# Editing a nanobody against a PIN domain

Our target was the PIN domain from Moraxella equi: MMASYLLDTHTLLWWWVCPSSLSANARAQIANKDNQIFISLINLWELGIKYQKGKLPIAQKAVEWFEILAKEDGFVILSTKLIHARTASSYQQAHSDPFDRMLVAQAECERLILSRPYQTLLTKQKTILVQCKL

The starting nanobody, numbered sequentially along its chain: QVQLQESGGGLVQAGGSLRLSCAASGTLSSNYAVGWYRQAPGKERELVAGIFSEIKIAYADSVKSRFTISRDNAKNTVYLQMNSLKPEDTAVYYCAAFNWLEPPKDYWGQGTQVTVSS

Predicted complex (target, then binder):
């Protein structure tokens, strides 16, 4: 079955750094050549601003190499459109993360399935770093 | 501290091959992203090929299928095999390494000239 996904920033970073840290289902869906995988300039922005503060220096190289890595994986990079920003601004959750608001809006406007961090991934972040020698 | 030294550049006719080597004086662990960049006169430096992580390798479209990046951890060396060379590949080629577990520090070689004659 063919599906179109928009990756959230956590999923994208771990796909590039250590895909064994993603769930088997996430890995299978991203690796499936019948699926269309989208990533966003919002991912790029979040990597550059948010993730370097979390002591993950590789995020800086993911920013620098963003386009070449995306192209090698066959990912489509979404630009930001007026409708994305307008839709994100209309959500009633005033305190939600602005990166997440934009990604949700892009997924909604472009009819994509947004990958989301799961609580299990967040809990295992330190284990993942040790396993991949990060 | 890591010091990088490129070798293997030179003059070659179009259609020919060259192999660039980048020897590191310090240990290049799996915690280093490594890449080859090039800069032609009057142009910005561009990433040509990179090993982002142990399993993620990427190439610029202009060199895909013609160039192959590899690293030999036992010899502490990064290679760029360049086949089917074209005059537009003429540039100074730089090896670079980026540590991503400690505060970021980029290490660059001094560059090696590659000239492809028509």
């Amino acid at each position: 079955m063919m599906a179109s996904y928009l990756l959230d920033t956590h999923t994208l970073l771990w796909w590039w750094v250590c895909p064994s840290s993603l769930s088997a289902n996430a890995r299978a869906q991203i690796a499936n050549k019948d699926n269309q995988i989208f990533i966003s300039l919002i991912n790029l922005w979040e990597l550059g601003i948010k993730y370097q503060k979390g002591k993950l220096p590789i995020a800086q190289k993911a920013v620098e190499w963003f386009e070449i890595l995306a192209k090698e994986d066959g990912f489509v990079i979404l630009s930001t459109k007026l409708i994305h920003a307008r839709t994100a601004s209309s959500y009633q959750q005033a305190h939600s993360d602005p990166f997440d608001r934009m990604l949700v809006a892009q997924a909604e406007c472009e009819r994509l399935i947004l990958s989301r961090p799961y609580q299990t991934l967040l809990t295992k972040q330190k284990t993942i770093l040790v396993q991949c020698k990060l | 501290q890591v010091q990088l030294q490129e070798s293997g550049g030179g003059l070659v006719q179009a259609g020919g091959s060259l192999r660039l080597s980048c020897a590191a004086s310090g240990t290049l662990s799996s915690n280093y992203a490594v890449g080859w960049y090039r800069q032609a006169p009057g142009k910005e430096r561009e990433l040509v090929a990179g090993i982002f992580s142990e399993i993620k390798i990427a190439y610029a479209d202009s060199v895909k299928s013609r160039f192959t990046i590899s690293r030999d951890n036992a010899k502490n060396t990064v290679y760029l095999q360049m086949n089917s060379l074209k005059p537009e590949d003429t540039a100074v080629y730089y090896c670079a390494a980026f540590n991503w577990l400690e505060p970021p520090k980029d290490y660059w070689g001094q560059g090696t000239q590659v000239t492809v004659s028509s």

All structures and binding outcomes here were computed, not measured.

## Trial 1

When we introduced Phe52 to Tyr and Leu101 to Phe into the binder, the predicted complex was far weaker than our first reference, the starting design. In CDR2, Phe52 had nestled among target Trp16, Ile58, Lys61, Ala62, Trp65 and Leu69, while Leu101 in CDR3 had met target Leu134. The variant could not be placed reliably. A hydroxyl might have suited that largely nonpolar pocket poorly, but the edits were not separated.

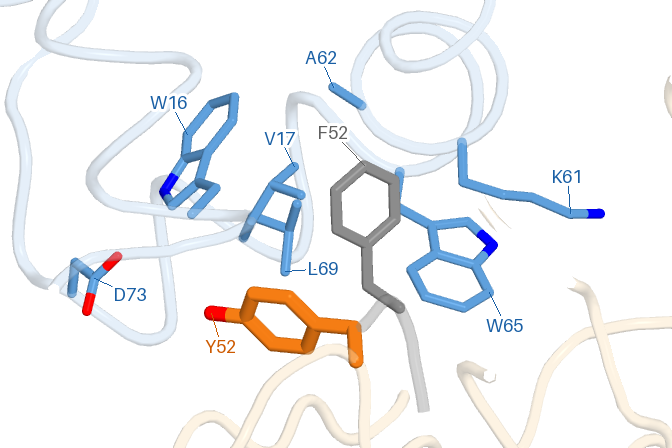
Phe52 to Tyr near target Trp16, Trp65 and Leu69, with the old side chain gray, the new one orange and target residues blue. In every panel, a dashed line is a polar contact in that particular model; the discussion ignores those that don't recur across predictions.

## Trial 2

The variant with Phe52 to Leu and Trp100 to Leu was predicted to gain affinity. Leu52 kept target Trp16, Lys61, Trp65 and Leu69. In CDR3, Trp100 had rested against target Val17, Ile58 and Leu134, whereas Leu100 only grazed the surface. A hydrogen bond and a salt bridge also disappeared, so the contacts did not explain the gain. This became the reference.

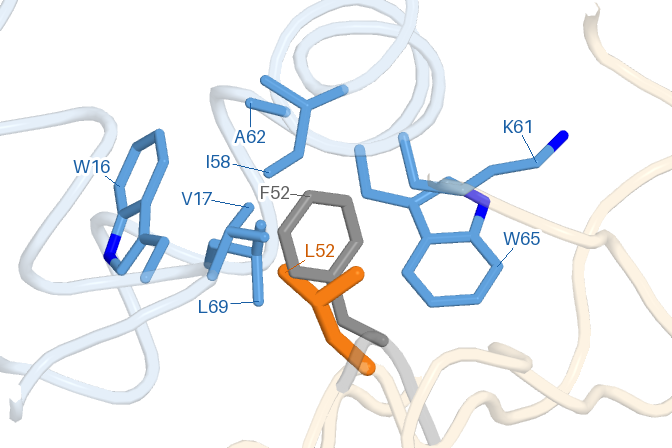
Phe52 to Leu among target Trp16, Lys61, Trp65 and Leu69.

## Trial 3

Ser29 to Asp and Pro103 to Gly were expected to leave affinity intact. Position 29, in CDR1, made no lasting contact either way. Gly103, in CDR3, just brushed target Pro57, and binder Leu100 gained a backbone hydrogen bond to target Ile58, without evident benefit. We kept the reference.

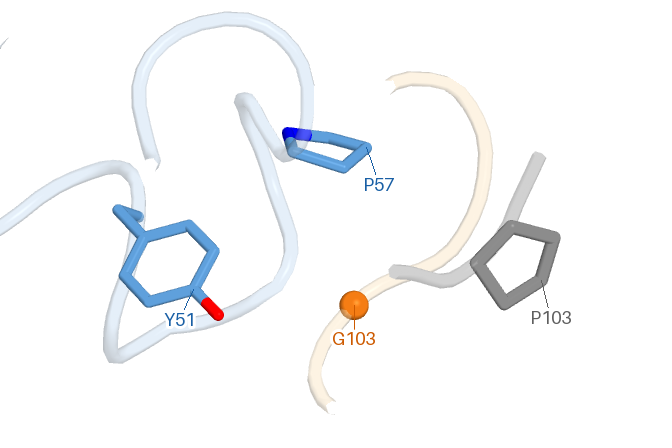
Pro103 to Gly near target Tyr51 and Pro57.

## Trial 4

With Ser29 to Asp and Leu101 to Phe in place, the modelled binder appeared to match the reference. Asp29 again sat idle. Leu101 had leaned on target Leu129 and Leu134; the ring kept Leu129 and exchanged Leu134 for Ile58, Cys132 and Lys133. It looked like an even trade of hydrophobic packing, and neither edit was kept.

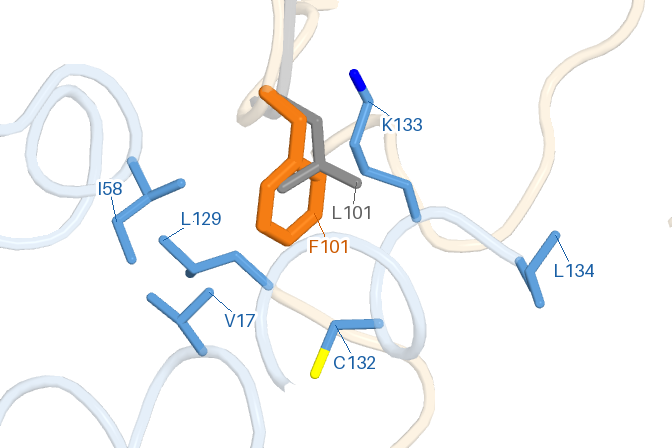
Leu101 to Phe among target Ile58, Leu129, Cys132 and Leu134.

## Trial 5

According to the prediction, Ile55 to Gly, Ala58 to Gly and Leu101 to Phe made the binder no better or worse at holding the target. The two CDR2 side chains had little to lose: Ile55 had no stable partner, and Ala58 only skimmed target Ile68, Leu69 and Glu72. Phe101 left target Leu129 and Leu134 for Ile58. The reference stood.

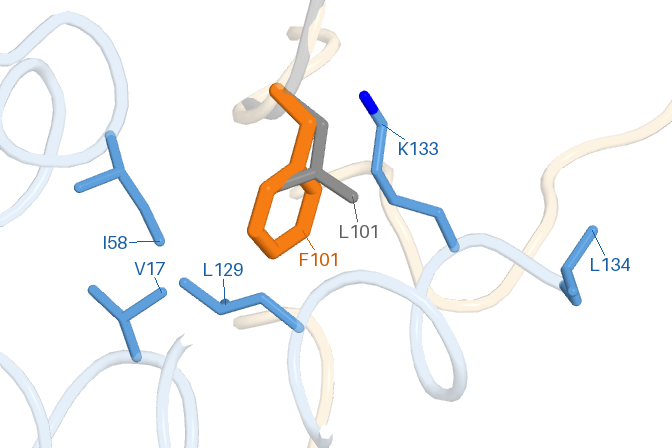
Leu101 to Phe near target Ile58, Leu129 and Leu134.

## Trial 6

Next we evaluated Leu52 to Ile, Lys56 to Pro and Phe98 to Tyr, which badly hurt predicted binding. No trustworthy complex emerged. Lys56, in CDR2, had lain along target Trp16 and Leu69 and formed a salt bridge with Asp73, which proline could not do. Branching near the backbone at 52, or a hydroxyl where CDR3's Phe98 had met target Lys61, might also have mattered. All were dropped.

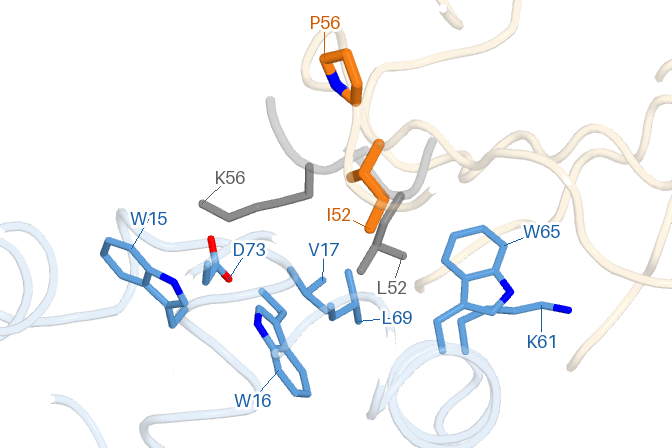
Leu52 to Ile and Lys56 to Pro near target Trp16, Trp65, Leu69 and Asp73.

## Trial 7

When Leu101 to Phe and Pro104 to Gly were introduced, the predicted complex was about as tight as the reference. Phe101 repeated the exchange of trial 4, while CDR3 position 104 gave up only faint contact with target Tyr51 and Gln60. We kept neither.

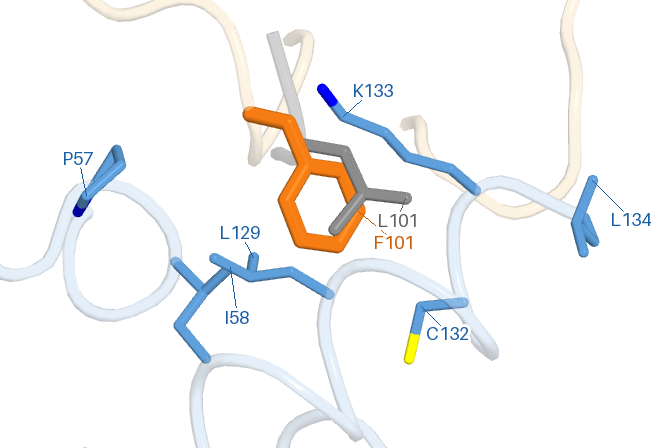
Leu101 to Phe beside target Ile58, Leu129, Cys132 and Lys133.

## Trial 8

The variant with Ser30 to Lys and Asn31 to Asp was predicted to keep the reference's affinity. Asn31 had rested on target Leu134, but both new CDR1 residues merely skirted the target's C-terminal tail. Asp31 formed no salt bridge with target Lys133, and the reference stayed.

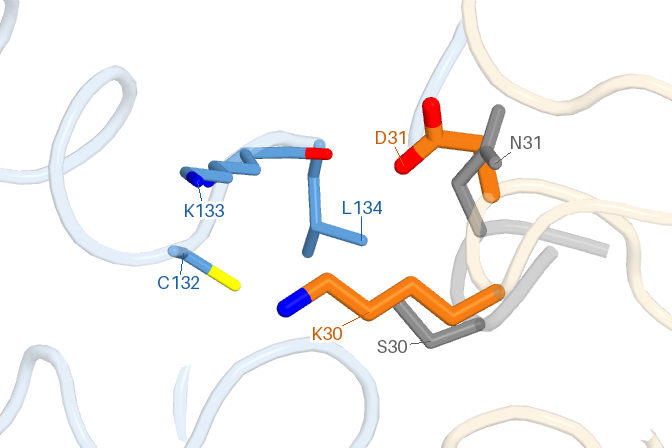
Ser30 to Lys and Asn31 to Asp near target Cys132, Lys133 and Leu134.

## Trial 9

Leu28 to Ile, Pro103 to Gly and Pro104 to Gly were expected to raise affinity greatly. Position 28, in CDR1, stayed out of contact, and the glycines only grazed target Pro57 and Gln60. The gains lay elsewhere: binder Phe98 reached target Pro57, Ala58 settled against Glu72, and Leu52 traded Trp16 for Ile58.

Each glycine had appeared separately in a neutral trial. Perhaps removing both rigid prolines let CDR3 settle differently, although Ile28 could have contributed. This became the reference.

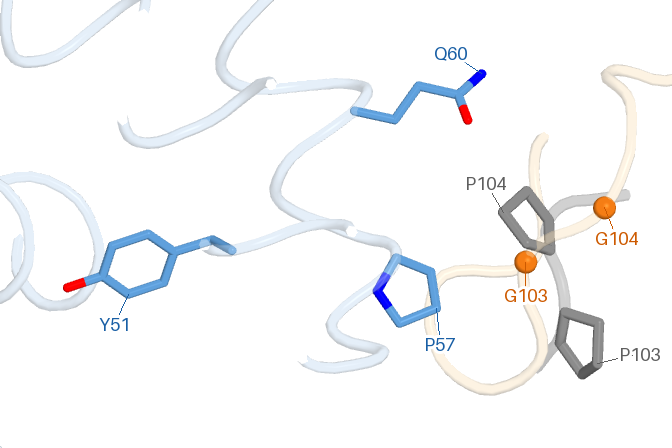
Pro103 to Gly and Pro104 to Gly near target Pro57 and Gln60.

## Trial 10

With Ser30 to Arg, Glu54 to Asp and Leu100 to Tyr in place, the modelled binder appeared to equal the reference. Positions 30 and 54 lost only glancing contact with target Lys133. Tyr100 kept target Ile58 and added Leu134, so a ring seemed to fit there. We kept the reference.

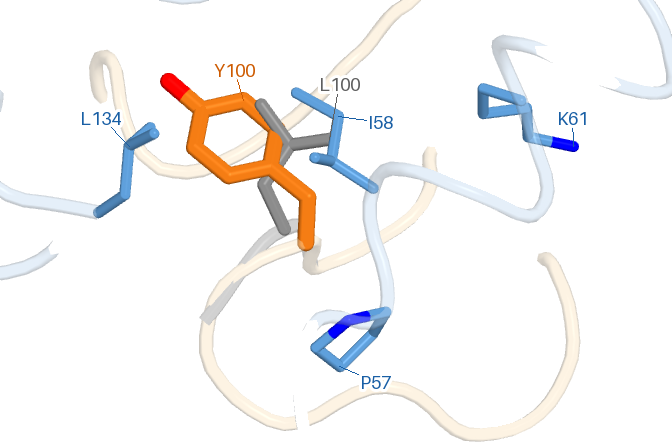
Leu100 to Tyr near target Ile58 and Leu134.

## Trial 11

According to the prediction, Ile51 to Trp, Ile57 to Val and Ala58 to Leu made the binder worse at holding the target. CDR2 positions 51 and 57 remained marginal. Leu58 added target Trp65 to alanine's partners, Ile68, Leu69 and Glu72, but binder Leu52 lost target Ile58 and Lys61. Extra bulk might have nudged CDR2 out of position. The edits were discarded.

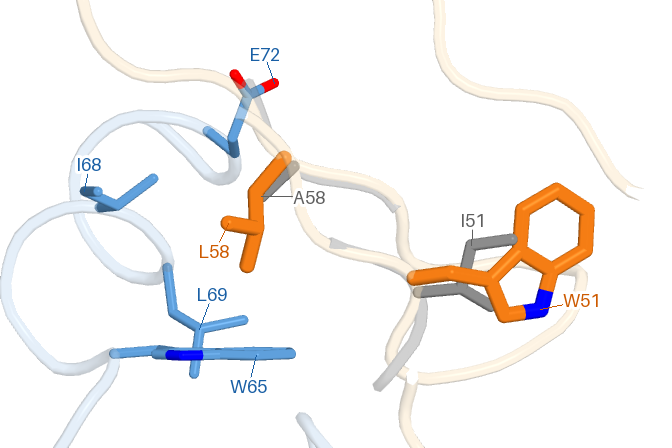
Ala58 to Leu and Ile51 to Trp near target Trp65, Ile68, Leu69 and Glu72.

## Trial 12

We then evaluated Leu52 to Tyr, Glu54 to Tyr and Tyr59 to Asn, all in CDR2, which sharply hurt predicted binding. Tyr52 filled the pocket and hydrogen-bonded to the target backbone at Ile58 and Ala62. Asn59 gained hydrogen bonds to target Glu72, while Tyr54 stayed peripheral. However, binder Phe98 lost target Pro57 and Gln60, and Ala58 lost Glu72. The new bonds apparently did not repay the disturbed packing, and the reference stood.

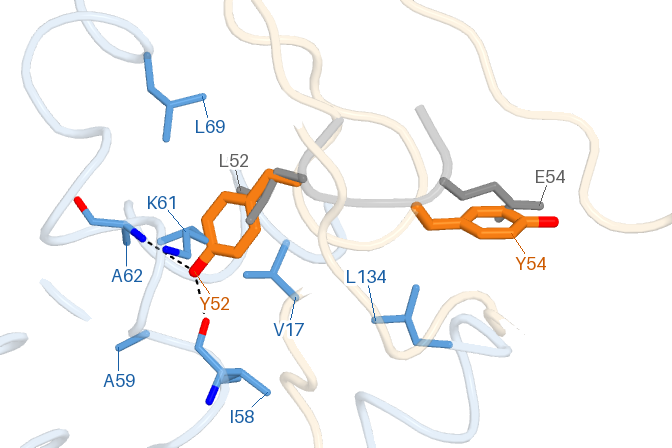
Leu52 to Tyr and Glu54 to Tyr, with target Ile58, Ala62, Leu69 and Leu134.

## Trial 13

When Gly50 to Ser, Leu52 to Phe and Leu100 to Ile were introduced, the predicted complex was tighter. In CDR2, Ser50 pressed against target Trp65, which glycine had hardly reached. The restored Phe52 added target Trp16, Val17 and Ala62 to leucine's contacts, and Ile100 held on to target Ile58. Fuller packing around Trp65 was a plausible cause, though no edit was isolated. This became the reference.

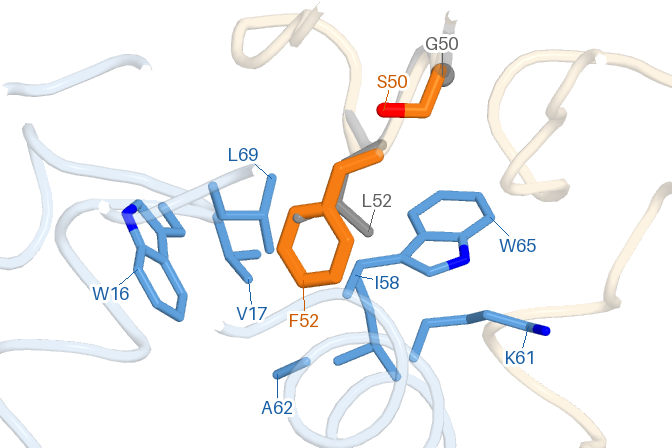
Leu52 to Phe and Gly50 to Ser near target Trp16, Val17, Ala62 and Trp65.

## Trial 14

The variant with Ile51 to Trp, Lys56 to Tyr and Ala58 to Asn was predicted to lose much of its affinity. It found no dependable position on the target. Tyrosine could not replace the salt bridge to target Asp73, asparagine brought a polar group to the site facing target Ile68 and Leu69, and tryptophan added bulk. Any could have been responsible, and none was kept.

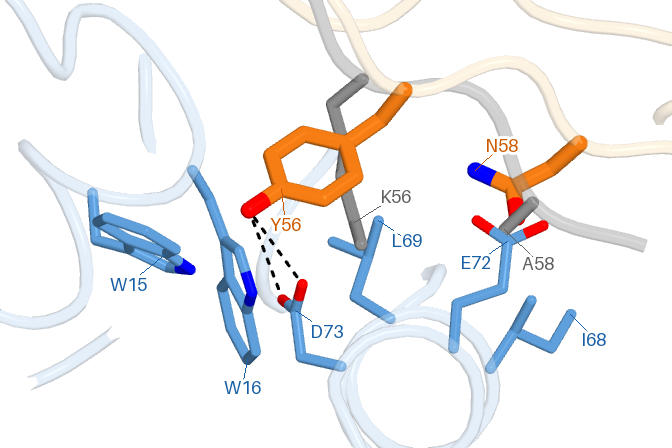
Lys56 to Tyr and Ala58 to Asn near target Trp16, Ile68, Leu69 and Asp73.

## Trial 15

Ser50 to Ala and Leu101 to Gly were expected to lower affinity steeply. Ala50 still met target Trp65, but Gly101 left target Leu134 and only brushed Lys55, Leu56 and Pro57. Binder Phe52 also lost target Ile58. Removing leucine might have unmoored CDR3, though the loss of serine's hydroxyl could not be ruled out. The reference stayed.

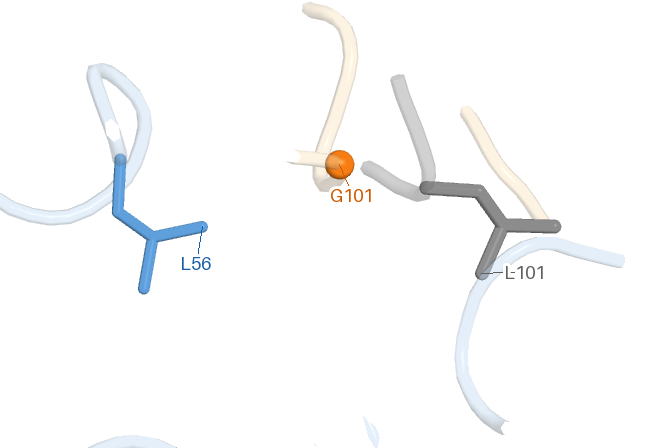
Leu101 to Gly near target Leu56, with the old binder laid onto the new pose.

## Trial 16

With Phe52 to Ile, Ile55 to Leu and Leu101 to Trp in place, the modelled binder appeared to fall far short of the reference. Ile52 retained only target Val17, Trp65 and Leu69, suggesting that its shape filled the pocket poorly. Leu55 slipped off target Val17 and Pro19, and Trp101 swung from target Leu134 to Trp14, Val17 and Leu56. We discarded these edits.

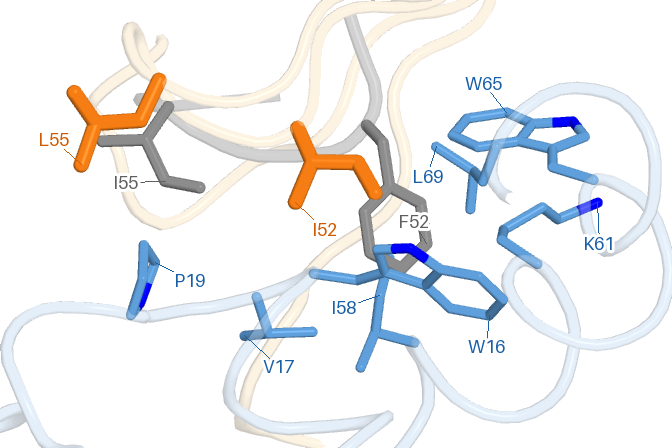
Phe52 to Ile and Ile55 to Leu near target Val17, Pro19, Trp65 and Leu69.

## Trial 17

According to the prediction, Ala58 to Gly, Ile100 to Leu and Leu101 to Phe made the binder much worse at holding the target. Gly58 gave up alanine's packing on target Ile68, Leu69 and Glu72. Leu100 kept target Ile58, but Phe101 moved from Leu134 to Lys126 and Leu129, and binder Phe98 lost target Pro57 and Gln60. All these residues had been tolerated together in trial 5, so their cost probably depended on the surrounding design. The reference stood.

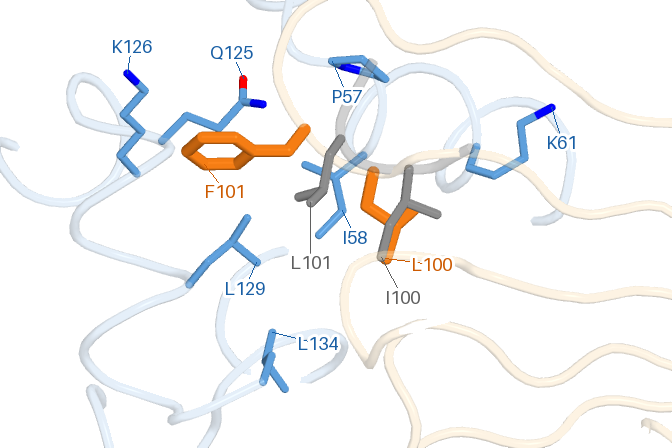
Leu101 to Phe and Ile100 to Leu near target Ile58, Lys126, Leu129 and Leu134.

## What the predictions favored

The best design came from trial 13, with a confidently modelled interface and far better predicted binding than the start. Its net edits were Leu28 to Ile, Gly50 to Ser, Trp100 to Ile, Pro103 to Gly and Pro104 to Gly.

Its sequence: QVQLQESGGGLVQAGGSLRLSCAASGTISSNYAVGWYRQAPGKERELVASIFSEIKIAYADSVKSRFTISRDNAKNTVYLQMNSLKPEDTAVYYCAAFNILEGGKDYWGQGTQVTVSS

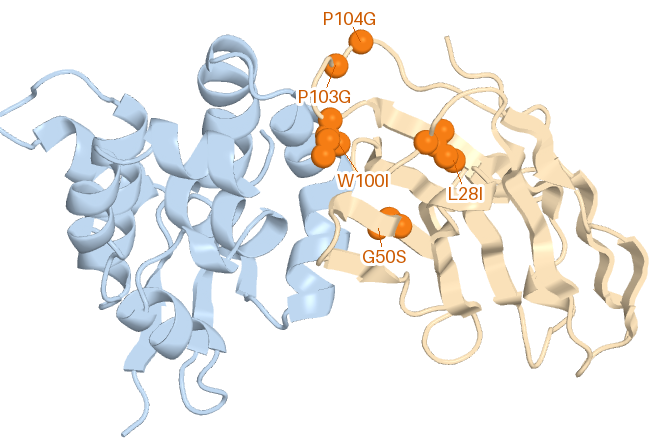
The final complex, with the target pale blue, the binder pale orange and side chains that differ from the start as orange spheres.

The predictions favored covering the target's helical patch around Trp16, Trp65 and Leu69 with phenylalanine or leucine at binder position 52. Small Ser50 and Ala58 completed the packing, alongside framework Tyr37 and Leu47. At the rim, binder Lys56, Asp61, Lys64 and Asp106 paired with target Asp73, Lys71, Glu72 and Lys61, respectively, although only Lys56 was ever edited.

In CDR3, they favored Phe98 against target Pro57, Gln60 and Lys61, a hydrophobic residue at 100 against Ile58, leucine at 101 against Leu134, and glycines at both 103 and 104. Charged edits in CDR1 brought no evident benefit.

Since edits always came in groups, the warnings applied to combinations. The predictions disfavored every design with tyrosine or isoleucine at 52, a replacement for Lys56, tryptophan at 51, leucine or asparagine at 58, or glycine or tryptophan at 101.